# Fitting a minibinder to a staphylococcal TetR/AcrR family protein

The surface this binder covers is a patch of short helices and connecting loops, where charged side chains mingle with exposed tyrosines and aliphatic groups. It belongs to a TetR/AcrR family transcriptional regulator C-terminal domain-containing protein from Staphylococcus. Nothing here has been assayed: all structures and effects on binding are model predictions.

Target sequence: MKKKEDLRVIKTKMNIENAFLNLFYQKEIEQISVKEITTAAQIARKTFYLHYLDKYDLLEKIFIRRLEELRGICRNLKVENLNLIIDEWFEFFYQHQKFYISLFVNKHSMGSRHDLIQFLQRMLSEVVSPNVCAQRGMDFNMTLNFLGYGLIGMIDQYLLDGEKGRIAVKKHIMTLLSTYRD

Starting minibinder, 74 residues: VDEDGMSDEEFAELFQRYQGSVGARPKDPAERLQAILDFAGAFPLSESRRALISAFVRRQGIDPDAFWARLARE

Backbone model:
Amino acid sequence: MKKKEDLRVIKTKMNIENAFLNLFYQKEIEQISVKEITTAAQIARKTFYLHYLDKYDLLEKIFIRRLEELRGICRNLKVENLNLIIDEWFEFFYQHQKFYISLFVNKHSMGSRHDLIQFLQRMLSEVVSPNVCAQRGMDFNMTLNFLGYGLIGMIDQYLLDGEKGRIAVKKHIMTLLSTYRD
Amino acid sequence: VDEDGMSDEEFAELFQRYQGSVGARPKDPAERLQAILDFAGAFPLSESRRALISAFVRRQGIDPDAFWARLARE
């Protein structure tokens, strides 16, 4: 698209998203109206609908962008850099903790939680040894599935405990993953 | 093109996508009604746009006359 329109579109989208997120941190998405979002963003309702179909489309697009951010953090994940990548992972969730707390307590977000689990399973495939699984008589994909759901539980634990719990949760994750490496 | 720079054909395409989203997501009848009111109030409404919205509102089990009366109060 046109270069100047892209910059203005980006700024408008960020304005809408920030207005929505402030509301999303305070109440259930079912209680948020497009009118509230556009009033808070100081834009016309038409402007919202030029970018988003509704508030759920908006939430989905925010989630996707956050997931791409996390994918960037994990892009070069290997056993050798796992400790560093896990620190960046915790920083990501620290920076977005209100978003993920609000998202995960909202029951309509099961698809988003499932997408995050699938992303985690792909990440785990870089640091879980298929050979170790085979030596133990464990199916590799079932192990990834189990550990992916386990990692979501560890994210939940971190989000509940906050920053004071990071060291304990990280230690638990690193210890578990070390048992699946060559 | 209408005064919002969108042709009625472009509006129909946007509204078609909107119908899919509203039909799939909002569960509470009151939330669904408010969502449709917010959308309808966002655009200048030619006769063709009003007809499209009225048909959809009727399919949602809402009386179109009551819908338009409600929108006029907002």

On the target, Val34, Lys35, Arg45, Lys46 and Tyr49 form one part of the site, and Glu30, Leu53, Asp54, Lys55 and Tyr56 another. The binder meets them with its first two helices and neighbouring loops. Each mutant is made from, and compared with, the baseline, meaning the best design so far. All replacements are in the binder.

## 1. P26V/E31D

Binder loop residue Pro26 grazes target Tyr56. Glu31, in helix 2, packs against target Glu30, forms a salt bridge with Lys55 and hydrogen-bonds to Tyr56. The modelled interface deteriorates. Val26 rests on target Tyr56, but Asp31 only brushes Glu30, and binder Phe39 loses its backbone hydrogen bond to target Tyr49. The shorter acid may fall short here, or removing proline may loosen the loop.

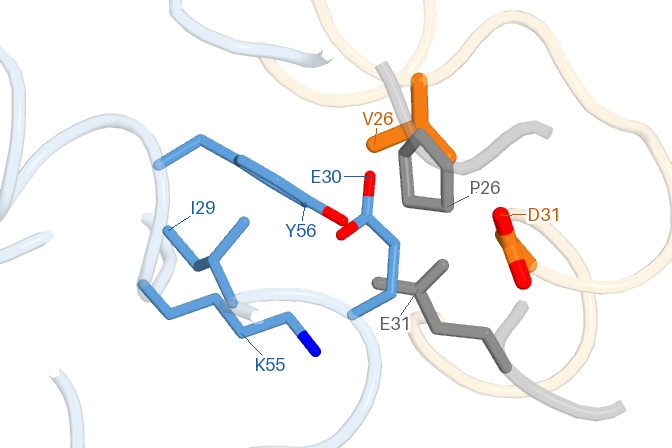
P26V and E31D near target Glu30, Lys55 and Tyr56, with old side chains gray, new ones orange and target residues blue. The close-ups each come from a single predicted structure, whose polar contacts are dashed; the text follows the consensus of the predictions, so the two can differ.

## 2. R25K/F39L

In the binder's loop, Arg25 pairs with target Asp54 and Glu60, and both packs on Tyr56 and hydrogen-bonds to its backbone. Phe39, in helix 2, lies against target Tyr49 and bonds to it through the backbone. The modelled interface holds about level, and the baseline stays. Lys25 finds no lasting partner, while Leu39 preserves the Tyr49 contacts. Arginine's salt bridges seem dispensable, although a new backbone bond from binder Gly23 to target Asp54 may compensate.

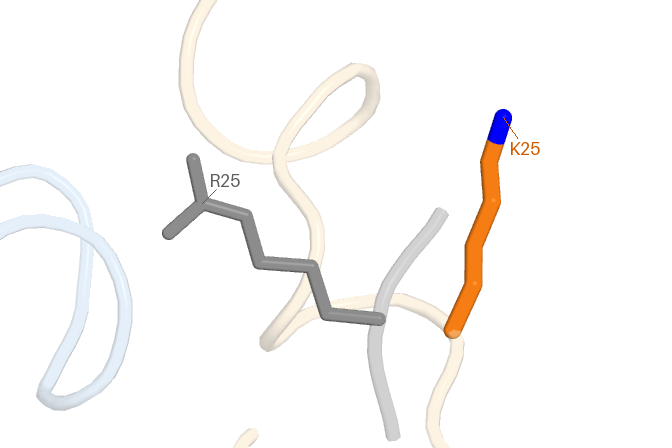
R25K, with the old binder laid onto the new pose and no target residue close enough to draw.

## 3. S21R/F43Y

Binder Ser21, in helix 1, touches target Leu53 and hydrogen-bonds to Asp54. Phe43, in the loop after helix 2, packs against target Lys46 and Tyr49. With both replaced, the modelled interface deteriorates sharply, and the binder cannot be placed with confidence. Arginine may be too large for the serine's space, or tyrosine's hydroxyl may disturb the packing; either could be responsible.

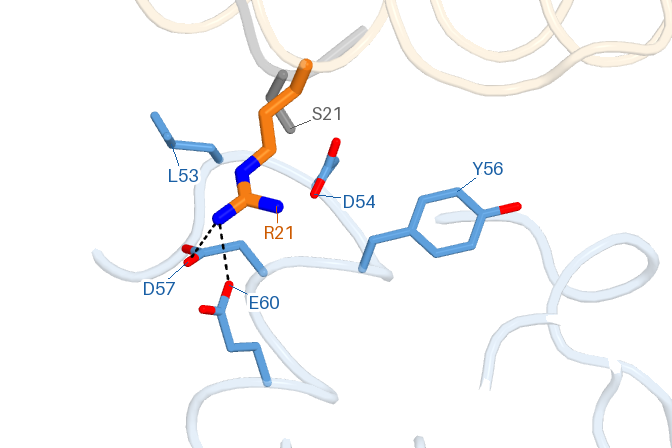
S21R beside target Leu53, Asp54, Tyr56, Asp57 and Glu60.

## 4. M6E

Met6, in the binder's N-terminal loop, makes only glancing contact with target Leu50. This replacement leaves the modelled interface essentially unchanged and is not kept. Glu6 forms a salt bridge with target Lys46, but binder Asp4 stops packing on that lysine. The exchange may simply cancel out, and exposed ion pairs often add little because water competes for both charges.

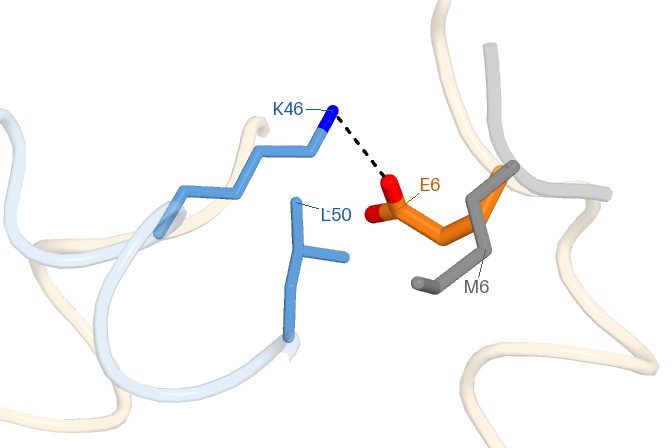
M6E with target Lys46 and Leu50.

## 5. Y18F/R25H

Binder Tyr18, in helix 1, packs on target Tyr49, while Arg25 engages target Asp54, Tyr56 and Glu60. The modelled interface improves, and this mutant becomes the baseline. Phe18 stays on Tyr49, and His25 packs on Tyr56 without the old salt bridges. Binder Pro26, Lys27 and Glu31 gain packing against target His108, Tyr56 and Lys55, respectively. A compact histidine may let the loop settle closer, though losing the tyrosine hydroxyl could also contribute.

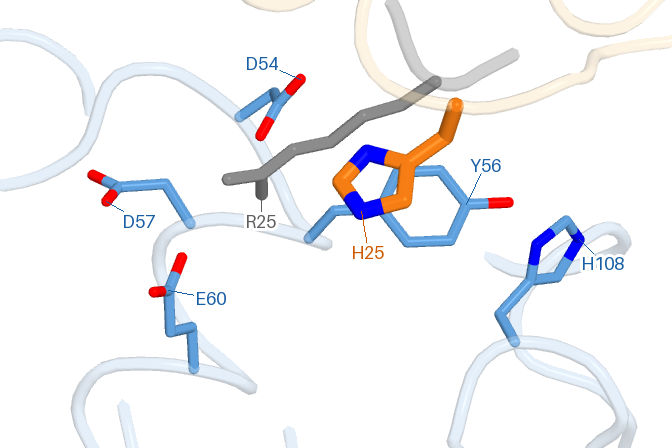
R25H among target Asp54, Tyr56, Asp57, Glu60 and His108.

## 6. E31D/A42E

Binder Glu31 now packs against target Glu30, Lys55 and Tyr56, retaining its salt bridge and hydrogen bond. Ala42, in helix 2, sits against target Arg45 and Tyr49. A large deterioration of the modelled interface follows, with no reliable placement of the binder. Glutamate at 42 might seem a natural partner for target Arg45, but it may not fit where a methyl group sat. The accompanying E31D leaves the cause uncertain.

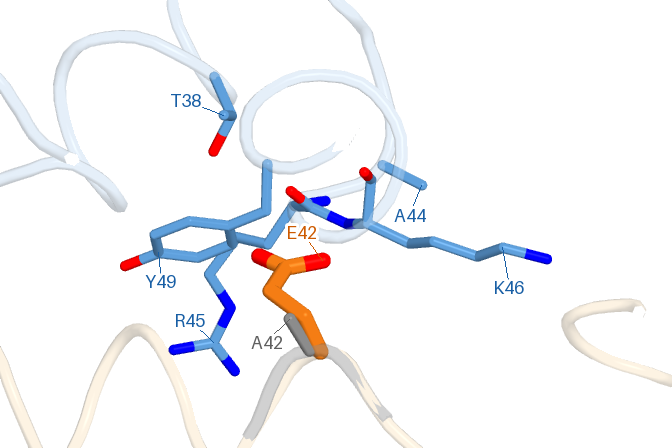
A42E laid onto the earlier design's pose, near target Arg45, Lys46 and Tyr49.

## 7. R17L/E74T

Arg17, in binder helix 1, leans on target Leu53, and the C-terminal Glu74 lightly touches target Lys35 and Arg45. Here the modelled interface deteriorates. Leu17 still packs on Leu53, Thr74 makes no persistent contact, and binder Pro26 leaves target His108. Removing charges that complement the nearby target surface could be costly, but the contacts give no clear explanation.

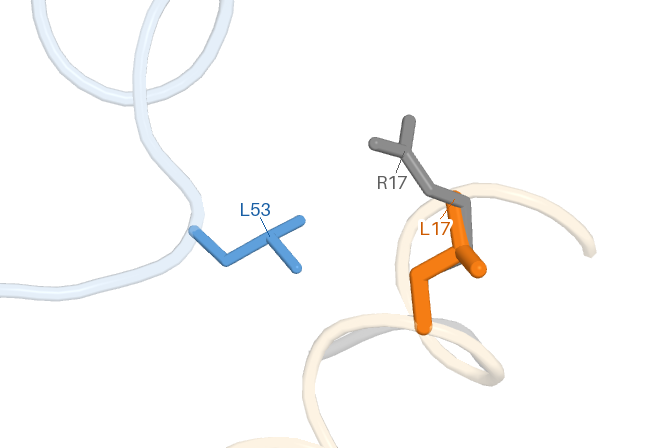
R17L next to target Leu53.

## 8. L37V/G41R

Binder Leu37 and Gly41, both in helix 2, just reach target Arg45. Replacing them makes the modelled interface deteriorate. Val37 has no regular contact with the target, while Arg41 packs against Arg45, bringing positive charges together. Repulsion is a plausible cause, although valine also favors a helix less than leucine does.

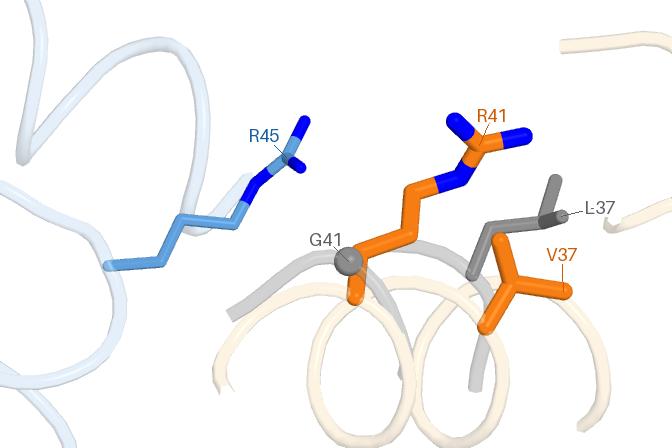
G41R and L37V beside target Arg45.

## 9. A42L

The methyl group of binder Ala42 packs against target Arg45 and Tyr49. With leucine there, the modelled interface deteriorates severely, and no dependable binding arrangement emerges. This single replacement isolates the position. Since both a larger hydrophobic side chain and, in mutant 6, a larger acidic one accompany the same result, lack of room is the simplest inference.

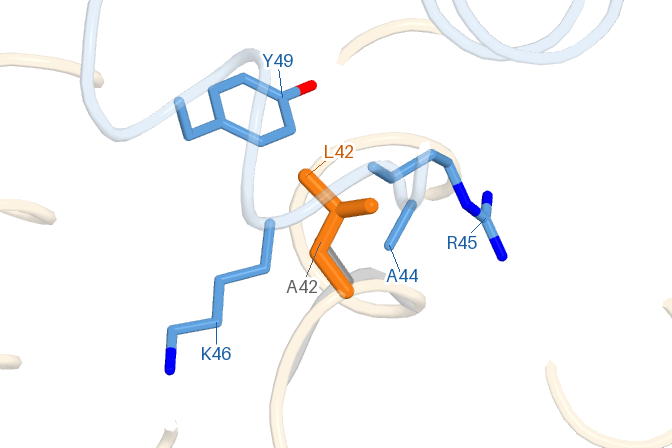
A42L laid onto the earlier design's pose, with target Ala44, Arg45, Lys46 and Tyr49.

## 10. F18Y/V22F

In binder helix 1, Phe18 packs on target Tyr49 and Val22 skims target Asp54. Relative to the baseline, the modelled interface deteriorates. Tyr18 only grazes target Tyr49 and Leu53, and Phe22 finds no stable contact. Binder Ser21 loses its hydrogen bond to target Asp54, and the loop's Pro26 and Lys27 lose packing on target His108 and Tyr56. Added bulk at either position may push this region away.

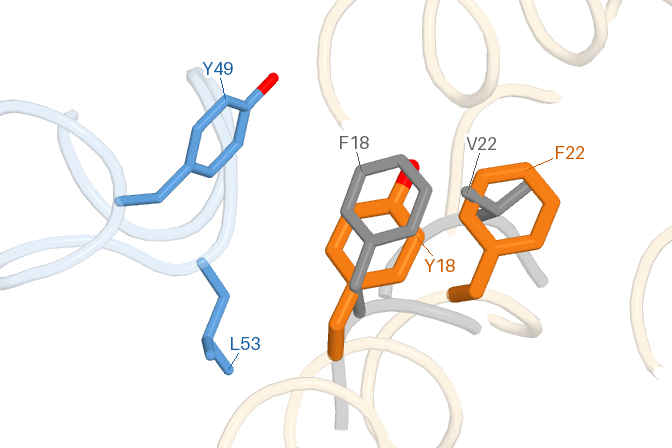
F18Y and V22F with target Tyr49 and Leu53.

## 11. D4E/L14V

Near the binder's N terminus, Asp4 packs on target Lys46 and makes a backbone hydrogen bond to it. Leu14, in helix 1, brushes target Tyr49 and Leu53. The modelled interface deteriorates markedly. Glu4 trades the backbone bond for a salt bridge, and Val14 only grazes Tyr49. Binder Phe39 loses its backbone bond to target Tyr49, and Pro26 and Glu31 lose some packing. Such scattered losses could mean that valine unsettles the binder's helices, but neither replacement is tested alone.

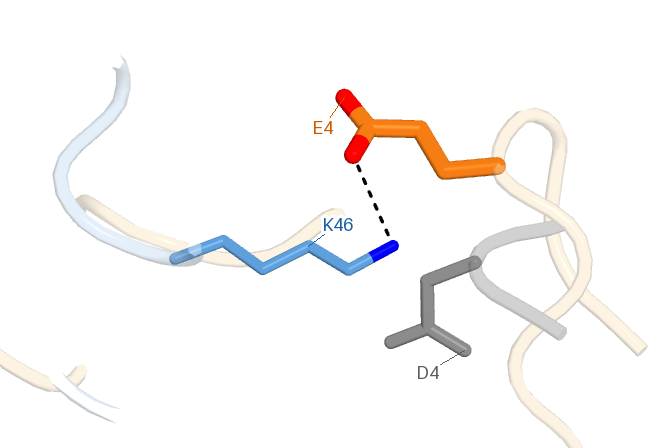
D4E beside target Lys46.

## 12. E31M

Binder Glu31 pairs with target Lys55, hydrogen-bonds to Tyr56, and packs against both and Glu30. With methionine, the modelled interface deteriorates. Met31 keeps only the Tyr56 packing, and the binder shifts: its Phe18 and His25 move onto target Leu53, while its Ser21 loses the bond to target Asp54. Methionine has similar length but no charge, suggesting that the carboxylate helps hold the binder in register.

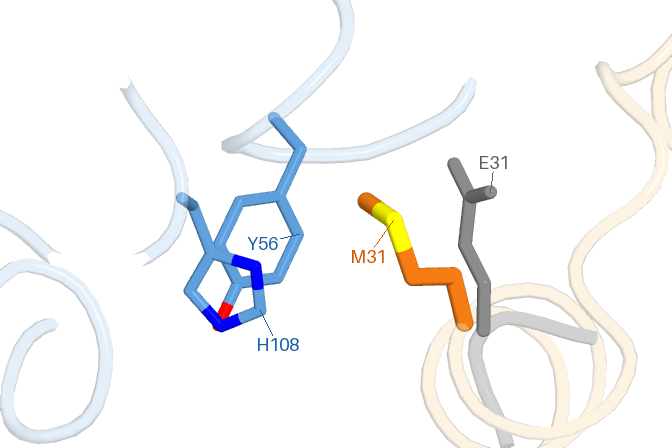
E31M, with the old binder laid onto the new pose, near target Tyr56 and His108.

## 13. F11W/E31D

Phe11, in binder helix 1, has no sustained target contact, whereas Glu31 engages target Glu30, Lys55 and Tyr56. Together these replacements improve the modelled interface, giving a new baseline. Asp31 retains the Lys55 salt bridge and Tyr56 hydrogen bond, though with less packing, and Trp11 remains off the target. The contacts do not explain the gain. Tryptophan may help the binder's own fold, and given mutants 1 and 6, aspartate cannot be called beneficial by itself.

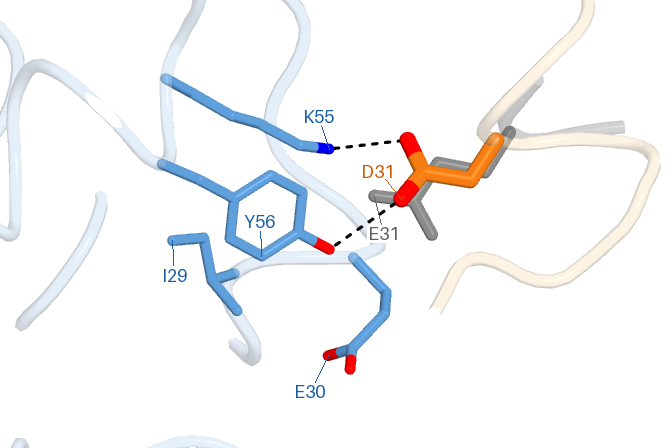
E31D with target Ile29, Glu30, Lys55 and Tyr56.

## 14. Q34I/D38N

In binder helix 2, Gln34 grazes target Ser33. Asp38 packs on target Val34, hydrogen-bonds to its backbone and forms a salt bridge with Arg45. The modelled interface deteriorates greatly. Ile34 still only grazes Ser33. Asn38 packs on target Lys35 and Arg45 and hydrogen-bonds to the latter, but the salt bridge and Val34 contacts disappear. A neutral amide probably substitutes poorly for an acid in this basic spot, although isoleucine may share the blame.

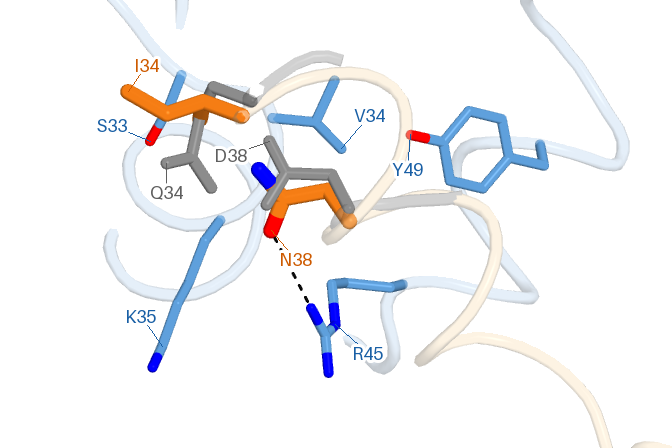
D38N and Q34I near target Ser33, Val34, Lys35, Arg45 and Tyr49.

## 15. K27F

Binder loop residue Lys27 forms a salt bridge with target Asp54 and packs on Tyr56. The modelled interface improves with phenylalanine, which is carried forward. Phe27 packs across target Asp54, Lys55 and Tyr56. Binder His25 gains a hydrogen bond to target Asp54 and packing on Asp57, and Pro26 settles on target Tyr56, though binder Asp31 loses its bond to that tyrosine. The ring's broad contact and the closer loop apparently outweigh the lost ion pair.

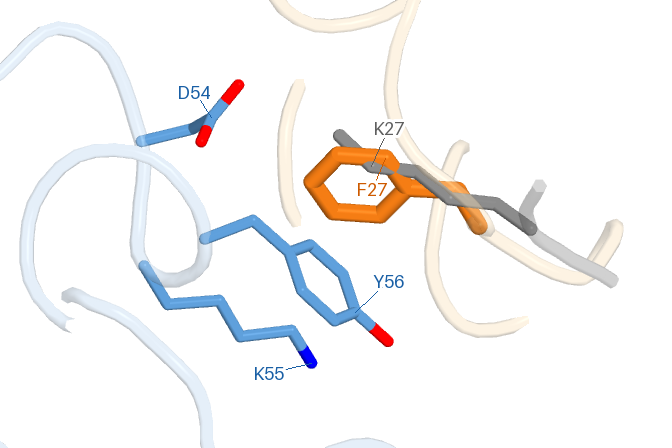
K27F against target Asp54, Lys55 and Tyr56.

## 16. L14Q/F39L

Binder Leu14 lightly contacts target Tyr49 and Leu53, and Phe39 packs on Tyr49 with a backbone hydrogen bond. For this mutant the modelled interface deteriorates. Gln14 hydrogen-bonds to the Tyr49 backbone and Leu39 keeps the old contacts, but binder Phe18 no longer packs on that tyrosine. The same loss accompanies F39L in mutant 2, without a net penalty, so glutamine may be the added burden in this nonpolar cluster.

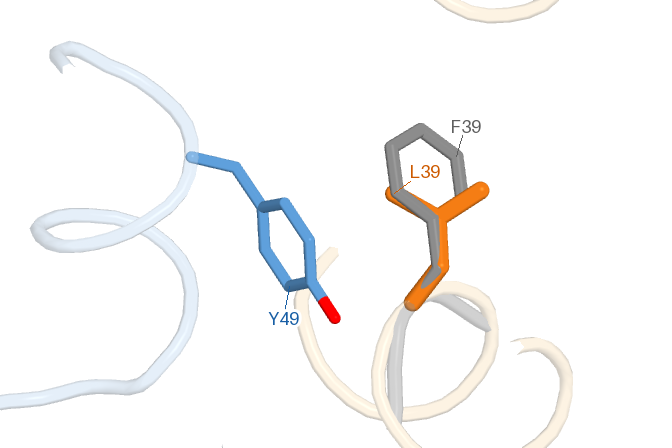
F39L against target Tyr49.

## What the target asks of a binder

The best design is mutant 15, carrying F11W, Y18F, R25H, K27F and E31D. Its modelled interface is confidently predicted and greatly improved over the start.

Final sequence: VDEDGMSDEEWAELFQRFQGSVGAHPFDPADRLQAILDFAGAFPLSESRRALISAFVRRQGIDPDAFWARLARE

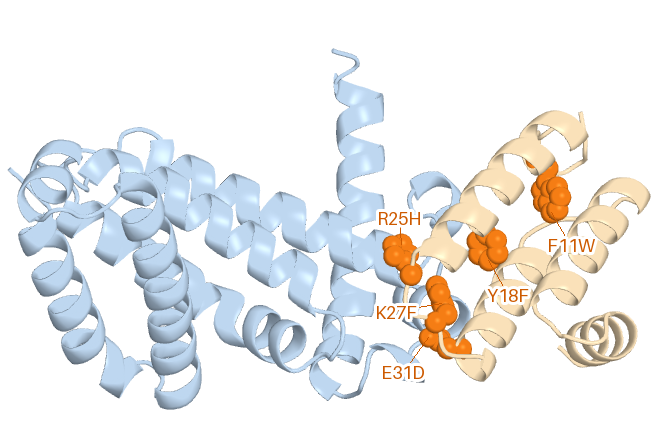
The whole final complex, with the target pale blue, the binder pale orange and side chains that differ from the start as orange spheres.

Around target Tyr49, the predictions favor a nonpolar cluster of binder Phe18, Phe39 and Phe43, with Leu14 nearby and a small alanine at 42. They favor acids at binder positions 38 and 31, facing target Arg45 and Lys55; whether aspartate or glutamate suits 31 appears to depend on the surrounding sequence. Over target Asp54 to Tyr56, they favor the rings of binder His25, Pro26 and Phe27, with Ser21 hydrogen-bonding to Asp54.

The clearest changes to avoid are enlarging binder Ala42 and making position 31 hydrophobic. Evidence from paired replacements also cautions against neutralizing binder Asp38, adding bulk at 21 or 22, and placing a positive charge at 41. Extra salt bridges to target Lys46 bring no predicted gain in these mutants: overall, the models favor close packing, with charges retained where they appear to anchor the binder.